The target was the PB1 domain of human neutrophil cytosol factor 2: PYTLKVHYKYTVVMKTQPGLPYSQVRDMVSKKLELRLEHTKLSYRPRDSNELVPLSEDSMKDAWGQVKNYCLTLWCENT

The starting design was a 93-residue minibinder: SLNTADSYDVTMEQNGNGNITRLRIVARDAGGNPEDEVIFDADASVDELVDMLPHVFRPATERSNAALVRRMAARGERRVVVSRRELRRLARQ

A model of the two together, with the target as the first chain:
């Protein structure tokens, strides 16, 4: 089973399916953290990088490629 | 779900000042399988950490977890596993 781990002010871990589109991932995170979509920014970390990259419709496929131990890790911040 | 789980596995770490450095709550289904998890990584007093619980849990579950966290901190407990029934009893106090 796959999980989505989201670092915000606190960290949540929830069940997910790999390959979900960006809009669904954003919705899952927004609902879990009870945040408004327009006031949050999601990011992920590409392998072998210390830098976070914004999560978007265009980057979502690459983000799913970063799954490690059946877990996709994201970072969420208020904008 | 964090709010309808059959049991909660709660781990707490405290520093030498008595502040909580980590609180981990794993929600498990009836089969004992983890279905949700929340982690607070902070250097916070018990009160500060309890004030964060309403952002994660619905009111009844939040009150129950707040009571448990306060008890764990007061007793120096590092890990507790509680059933939904036991958690509801704590909320009545």

All structures and effects on binding described here came from computed models of the complex, and none was measured.

The first round put glutamate in place of binder Asp36, which formed a salt bridge with target Lys32, and arginine in place of Glu62, which had no lasting contact. The design was predicted to bind more tightly and became the parent sequence. Glu36 kept the salt bridge and also lay against Lys32, while Arg62 stayed clear of the target. Glutamate's extra methylene may have eased the reach to the lysine, though neither replacement was tested alone.

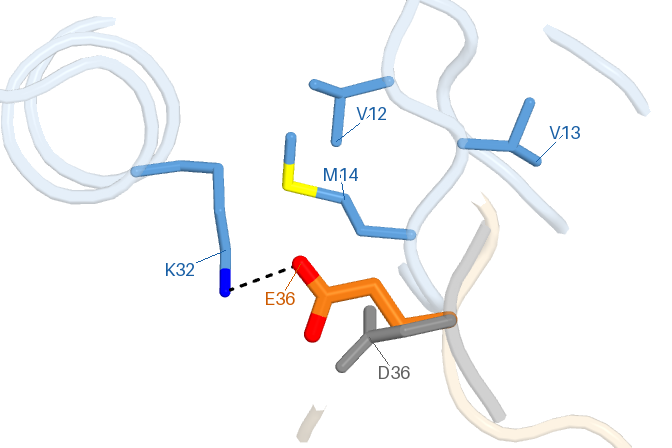
Glutamate (orange) in place of Asp36 (gray), with target Val12, Val13, Met14 and Lys32 in blue. These views use one predicted model apiece and draw its polar contacts as dashes; the text counts only contacts that most of the models share.

Round two tried valine in place of Leu49, glutamine in place of Asn65 and alanine in place of Arg85, all at helical positions off the interface. It came out ahead in the prediction, and all three were kept. None of the new residues reached the target, but binder Met52 now rested on target Lys9. A smaller side chain at 49 might have let their shared helix settle differently.

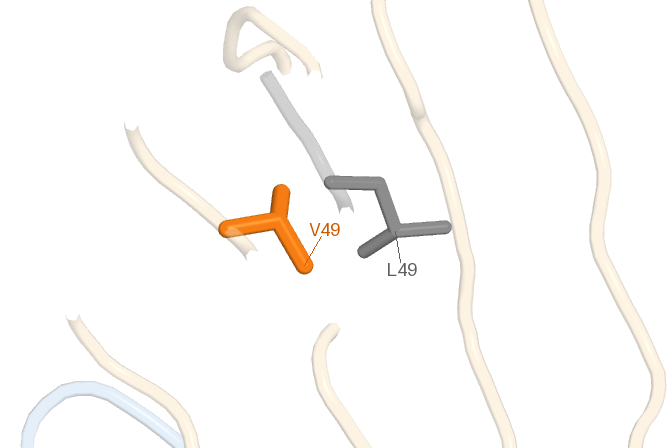
Valine in place of Leu49, with no target residue near enough to show.

In round three, threonine went in place of Glu13, a residue on the binder's first strand with no regular target partner. Predicted binding was tighter, and this became the parent sequence. Thr13 made no contact either, but binder Leu53 came to lie on target Tyr10. The effect was presumably indirect, perhaps reflecting how well threonine's branched side chain suits a strand.

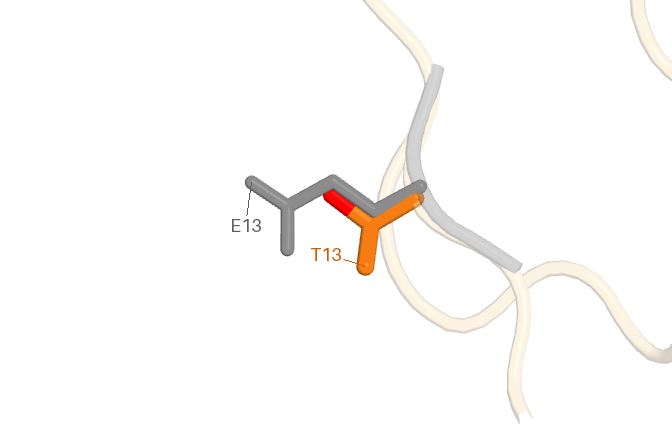
Threonine in place of Glu13, too far from the target for any of its residues to appear.

Round four combined methionine in place of Glu37 with tryptophan in place of Leu53. Glu37, on the binder's third strand, had paired backbone to backbone with target Val13 and leaned against it, and Leu53 had touched target Tyr10. The variant came out far behind in the prediction. It could not be placed reliably on the target, so no contacts were available to explain the loss.

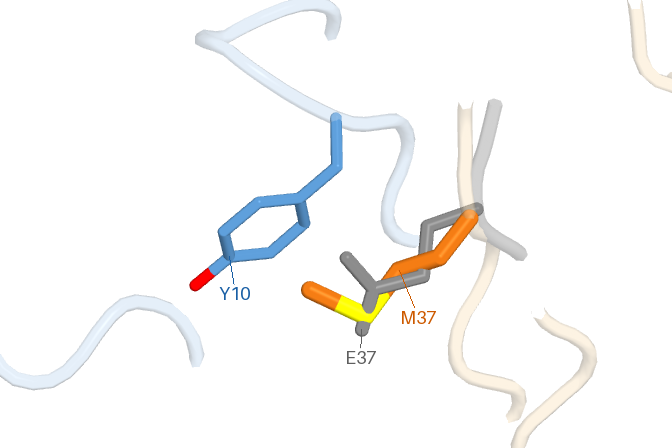
Methionine in place of Glu37 near target Tyr10, with the old binder overlaid on the new pose.

Round five brought glutamate in place of Ser1, alanine in place of Ile39 and lysine in place of Pro54. Ser1 had grazed target Lys32, Ile39 had lain against target Thr11 and hydrogen-bonded to its backbone, and Pro54 had sat against target Tyr10 and Glu34. Much weaker binding was predicted. Ala39 kept only the backbone bond, Glu1 and Lys54 made no lasting contact, binder His55 changed its hold on Glu34, and binder Val56 met Tyr10. Lost nonpolar packing at 39, 54 or both was a plausible cause.

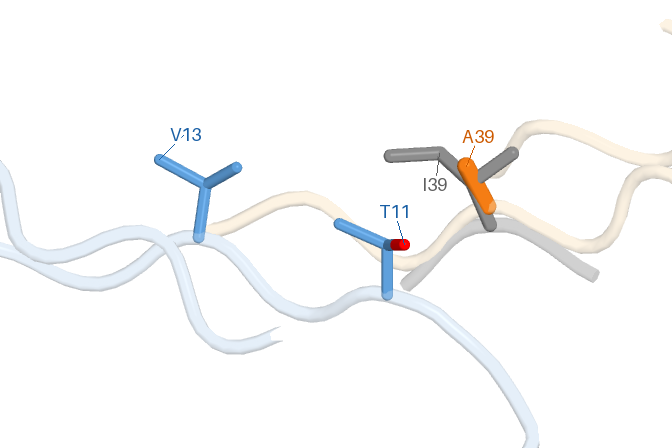
Alanine in place of Ile39, beside target Thr11 and Val13.

The sole replacement in round six was phenylalanine in place of Glu37, the backbone partner of target Val13. This design was predicted to bind much more weakly. The binder sat differently, with Phe37 against target Tyr10 and its backbone bonded to target Thr11. The replacement seemed to favor another strand pairing, whose aromatic contact did not make up for the arrangement it displaced.

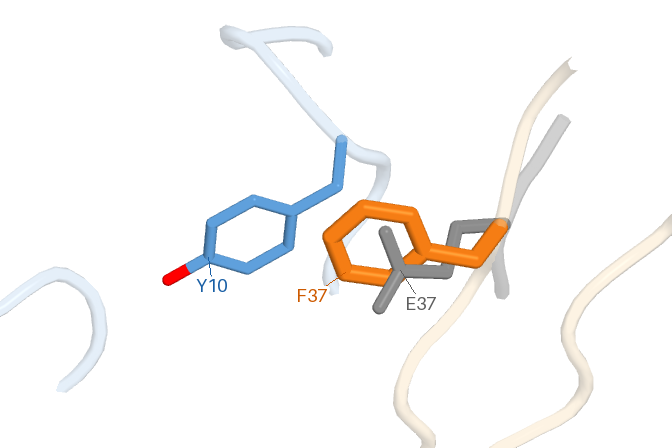
Phenylalanine in place of Glu37 by target Tyr10, with the old binder superimposed on the new pose.

Round seven tested valine in place of Phe40, which had only brushed target Lys9 and Tyr10. The prediction put it far behind the parent sequence. The binder moved to a different pose, leaving Val40 in faint contact with target Val13. Phe40's light contacts hardly explained so large a loss; its ring may have helped hold the binder's own strand in position.

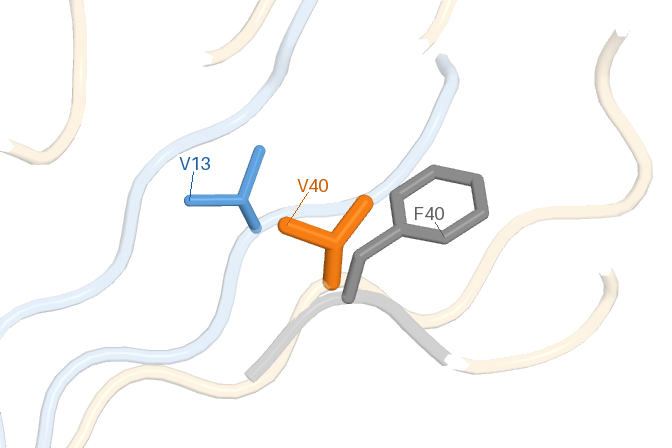
Valine in place of Phe40 near target Val13, with the old binder aligned to the new pose.

Round eight used glutamate in place of Ser1, phenylalanine in place of Met52 and lysine in place of His55. Ser1 had skimmed target Lys32, Met52 had rested on target Tyr10, and His55 had made a backbone hydrogen bond to target Glu34. The result came out behind in the prediction. Glu1 was free of the target, Phe52 covered target Lys9 and Tyr10, and Lys55 kept the backbone bond. Binder Arg58, however, now lay near Lys32, and repulsion between these positive charges may have outweighed the added packing.

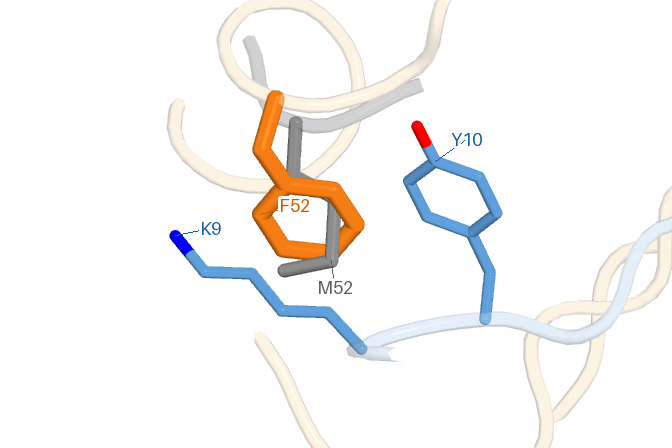
Phenylalanine in place of Met52, with target Lys9 and Tyr10.

In round nine came glutamine in place of Glu37, histidine in place of Gln65 and isoleucine in place of Val82. Of the old residues, only Glu37 had engaged the target, at Val13. The design was predicted to bind more weakly. His65 and Ile82 stayed off the interface, while Gln37 met target Tyr10 and the backbone of target Thr11 in an altered pose. Since glutamine is nearly glutamate's size, the charge at 37 may have helped select the original pairing.

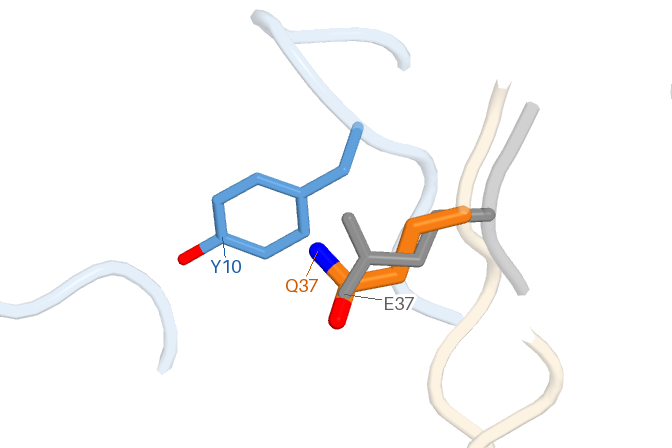
Glutamine in place of Glu37 beside target Tyr10, with the old binder laid over the new pose.

Round ten paired aspartate in place of Leu2, which had no stable contact, with isoleucine in place of Val38, which had lightly touched target Tyr10, Thr11 and Val12. Weaker binding was predicted. Asp2 grazed target Lys31 and Ile38 pressed on Tyr10 and Val12, while binder Phe40 gained packing against Tyr10 and binder Leu53 lost it. The bulkier strand may have gained its contacts at the loop's expense.

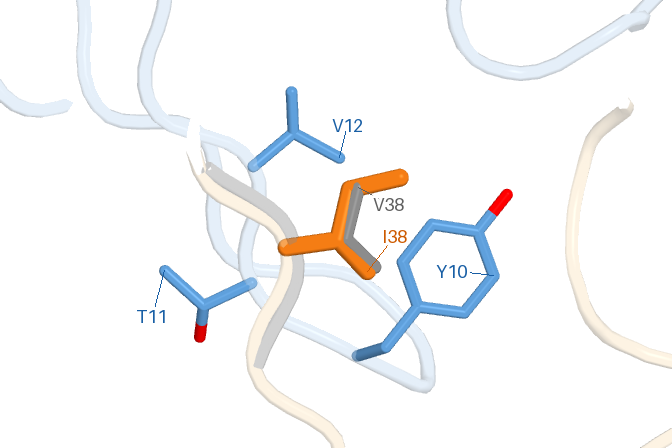
Isoleucine in place of Val38, alongside target Tyr10, Thr11 and Val12.

Round eleven put tryptophan in place of Ile39, which had both rested on target Thr11 and paired with its backbone. It fell far behind in the prediction. Trp39 kept the backbone bond and spread over target Lys5, Thr11 and Val13, but binder Glu37 lost its packing against Val13, and binder Leu53 left target Tyr10. The large ring probably disturbed the fit of the surrounding interface.

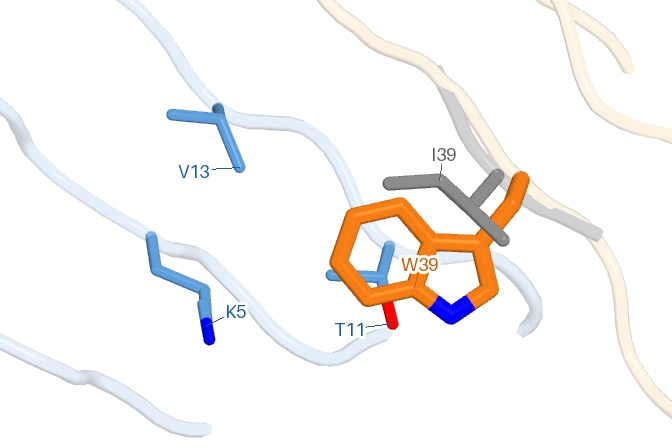
Tryptophan in place of Ile39, with target Lys5, Thr11 and Val13.

Round twelve introduced tryptophan in place of Pro54 and leucine in place of Arg62. Pro54 had touched target Tyr10 and Glu34, and in the parent sequence Arg62 by now formed a salt bridge with Glu34. Predicted binding was much weaker. Neither new residue held on to the target, and binder Leu53 and His55 lost their respective contacts with Tyr10 and Glu34. New packing of binder Glu36 against target Val12, and of binder Phe40 and His55 against Tyr10, apparently could not replace the loop's earlier fit and the charge pair.

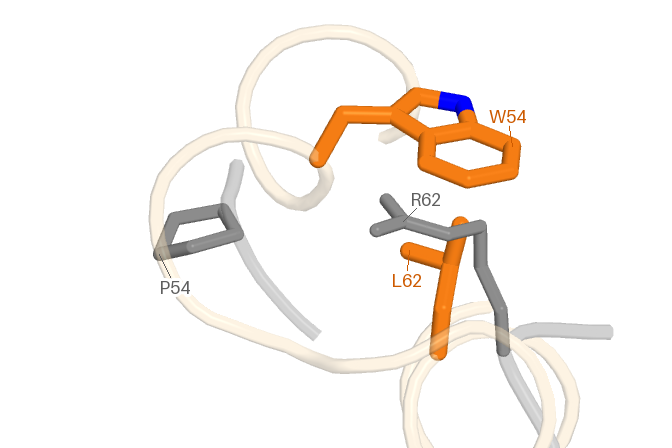
Tryptophan in place of Pro54 and leucine in place of Arg62, with the old binder overlaid on the new pose and no target residue in range.

Round thirteen tried proline in place of Glu35, aspartate in place of His55 and tyrosine in place of Arg62. Glu35 had lain against target Lys15, while His55 and Arg62 had held target Glu34 by a backbone hydrogen bond and a salt bridge. The prediction was about level, and the parent sequence was retained. In a different pose, Pro35 and Tyr62 were off the interface, and Asp55 hydrogen-bonded to target Thr3, made a backbone hydrogen bond to target Lys5 and touched target Cys71. These contacts may have offset the lost ones.

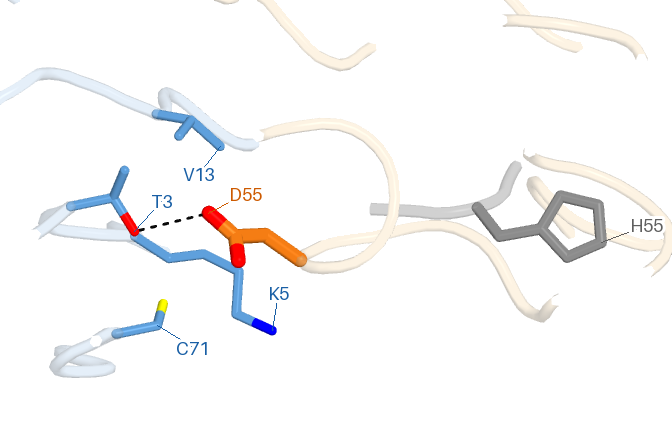
Aspartate in place of His55 among target Thr3, Lys5, Val13 and Cys71, with the old binder fitted onto the new pose.

Round fourteen put valine in place of each of Ile39, Met52 and Pro54. On the target, Ile39 had contacted Thr11, Met52 had met Tyr10, and Pro54 had met Tyr10 and Glu34. The variant was predicted to bind far more weakly. Val39 retained only its backbone bond, Val52 stayed on Tyr10, and Val54 just reached Glu34. Binder Phe40 and Val56 gained packing, but binder Glu37 and Leu53 lost theirs, and His55 lost its bond to Glu34. Shorter side chains and the loss of proline's rigidity could each have contributed.

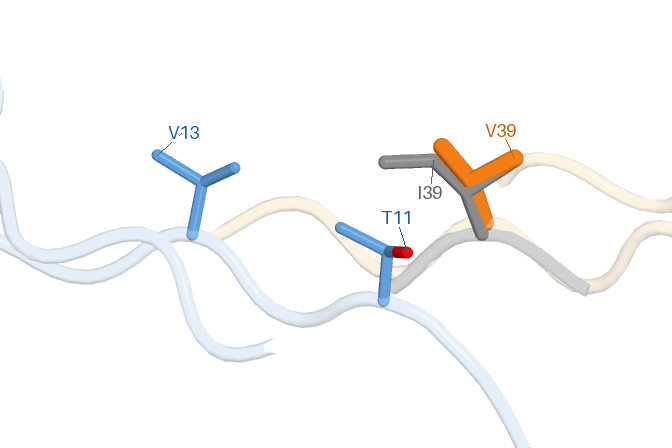
Valine in place of Ile39, next to target Thr11 and Val13.

Round fifteen joined tyrosine in place of Glu37, the partner of target Val13, with isoleucine in place of Phe40, which had skimmed target Lys9 and Tyr10. It came out far behind in the prediction. The binder was repositioned, with Tyr37 against Tyr10 and paired with the backbone of target Thr11, and Ile40 just reaching Val13. This echoed the single replacements at 37 and 40, so either might have been responsible.

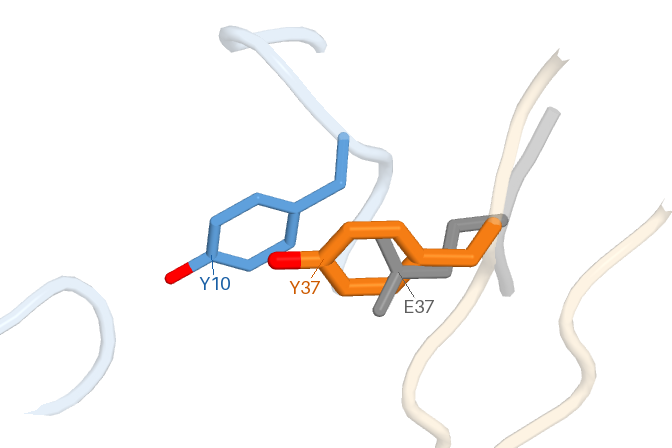
Tyrosine in place of Glu37 near target Tyr10, with the old binder superimposed on the new pose.

Round sixteen combined glutamine in place of Glu37 and valine in place of Ile39, the residues paired with target Val13 and Thr11 respectively. Predicted binding was essentially unchanged, and the parent sequence stayed. The pose differed: both new residues touched target Tyr10, Gln37 bonded to the backbone of Thr11, and Val39 to those of Thr11 and Val13. Each replacement had earlier appeared in a design that fell behind, so valine at 39 may have suited this alternative pairing better than the original one.

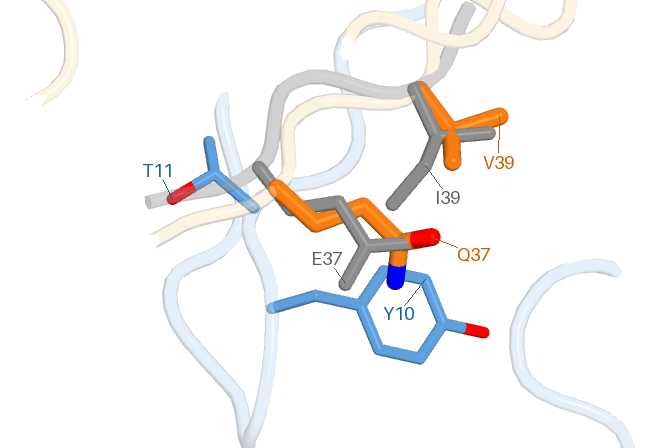
Valine in place of Ile39 and glutamine in place of Glu37 by target Tyr10 and Thr11, with the old binder aligned to the new pose.

Round seventeen used arginine in place of Gln14, leucine in place of Glu37 and valine in place of Ile39. Gln14 had been off the interface, whereas the other two had paired with target Val13 and Thr11. The design came out roughly even in the prediction and was not adopted. Arg14 made no contact, and the pose shifted so that Leu37 and Val39 both touched target Tyr10 and repeated the previous round's backbone bonds. With valine at 39, this arrangement seemed to accept either a polar or a nonpolar residue at 37.

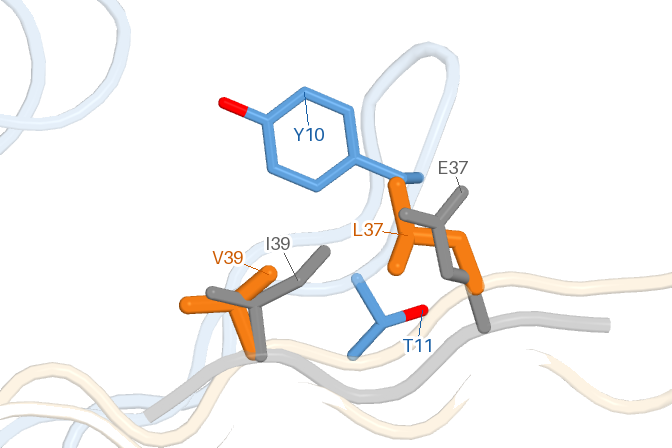
Valine in place of Ile39 and leucine in place of Glu37 by target Tyr10 and Thr11, with the old binder laid over the new pose.

The best design was the parent sequence from round three, carrying Thr13, Glu36, Val49, Arg62, Gln65 and Ala85. It was predicted to bind far more tightly than the starting design, through a confidently modelled interface: SLNTADSYDVTMTQNGNGNITRLRIVARDAGGNPEEEVIFDADASVDEVVDMLPHVFRPATRRSQAALVRRMAARGERRVVVSRAELRRLARQ

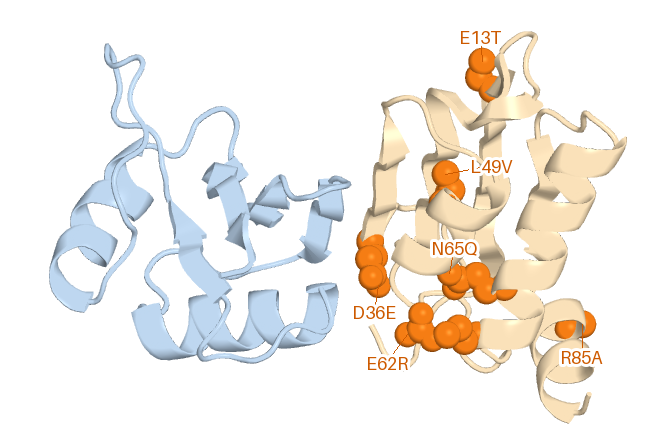
The whole final complex, with the target pale blue, the binder pale orange and side chains that differ from the start as orange spheres.

The predictions favored a binder strand paired with the target's strand, with binder Glu37 opposite target Val13 and binder Ile39 opposite target Thr11. Position 39 did best in this pose with a medium, branched, nonpolar side chain, as alanine and valine lost packing and tryptophan cost contacts elsewhere. Nearby, binder Glu35 lay against target Lys15, and a long acidic side chain at 36 met target Lys32. A nonpolar patch of binder Met52, Leu53 and Pro54 covered target Tyr10, while target Glu34 was held by Pro54, a backbone hydrogen bond from binder His55 and the positive charge of binder Arg62. Replacements away from the interface also helped, apparently by adjusting how that patch sat.

The predictions argued against aromatic residues at binder position 37, tryptophan at 39 and smaller branched residues in place of Phe40. Every design lacking Pro54 also fell far behind, although each carried other replacements. No replacement of Glu37 preserved the original pose, and the alternative poses at best drew level with it.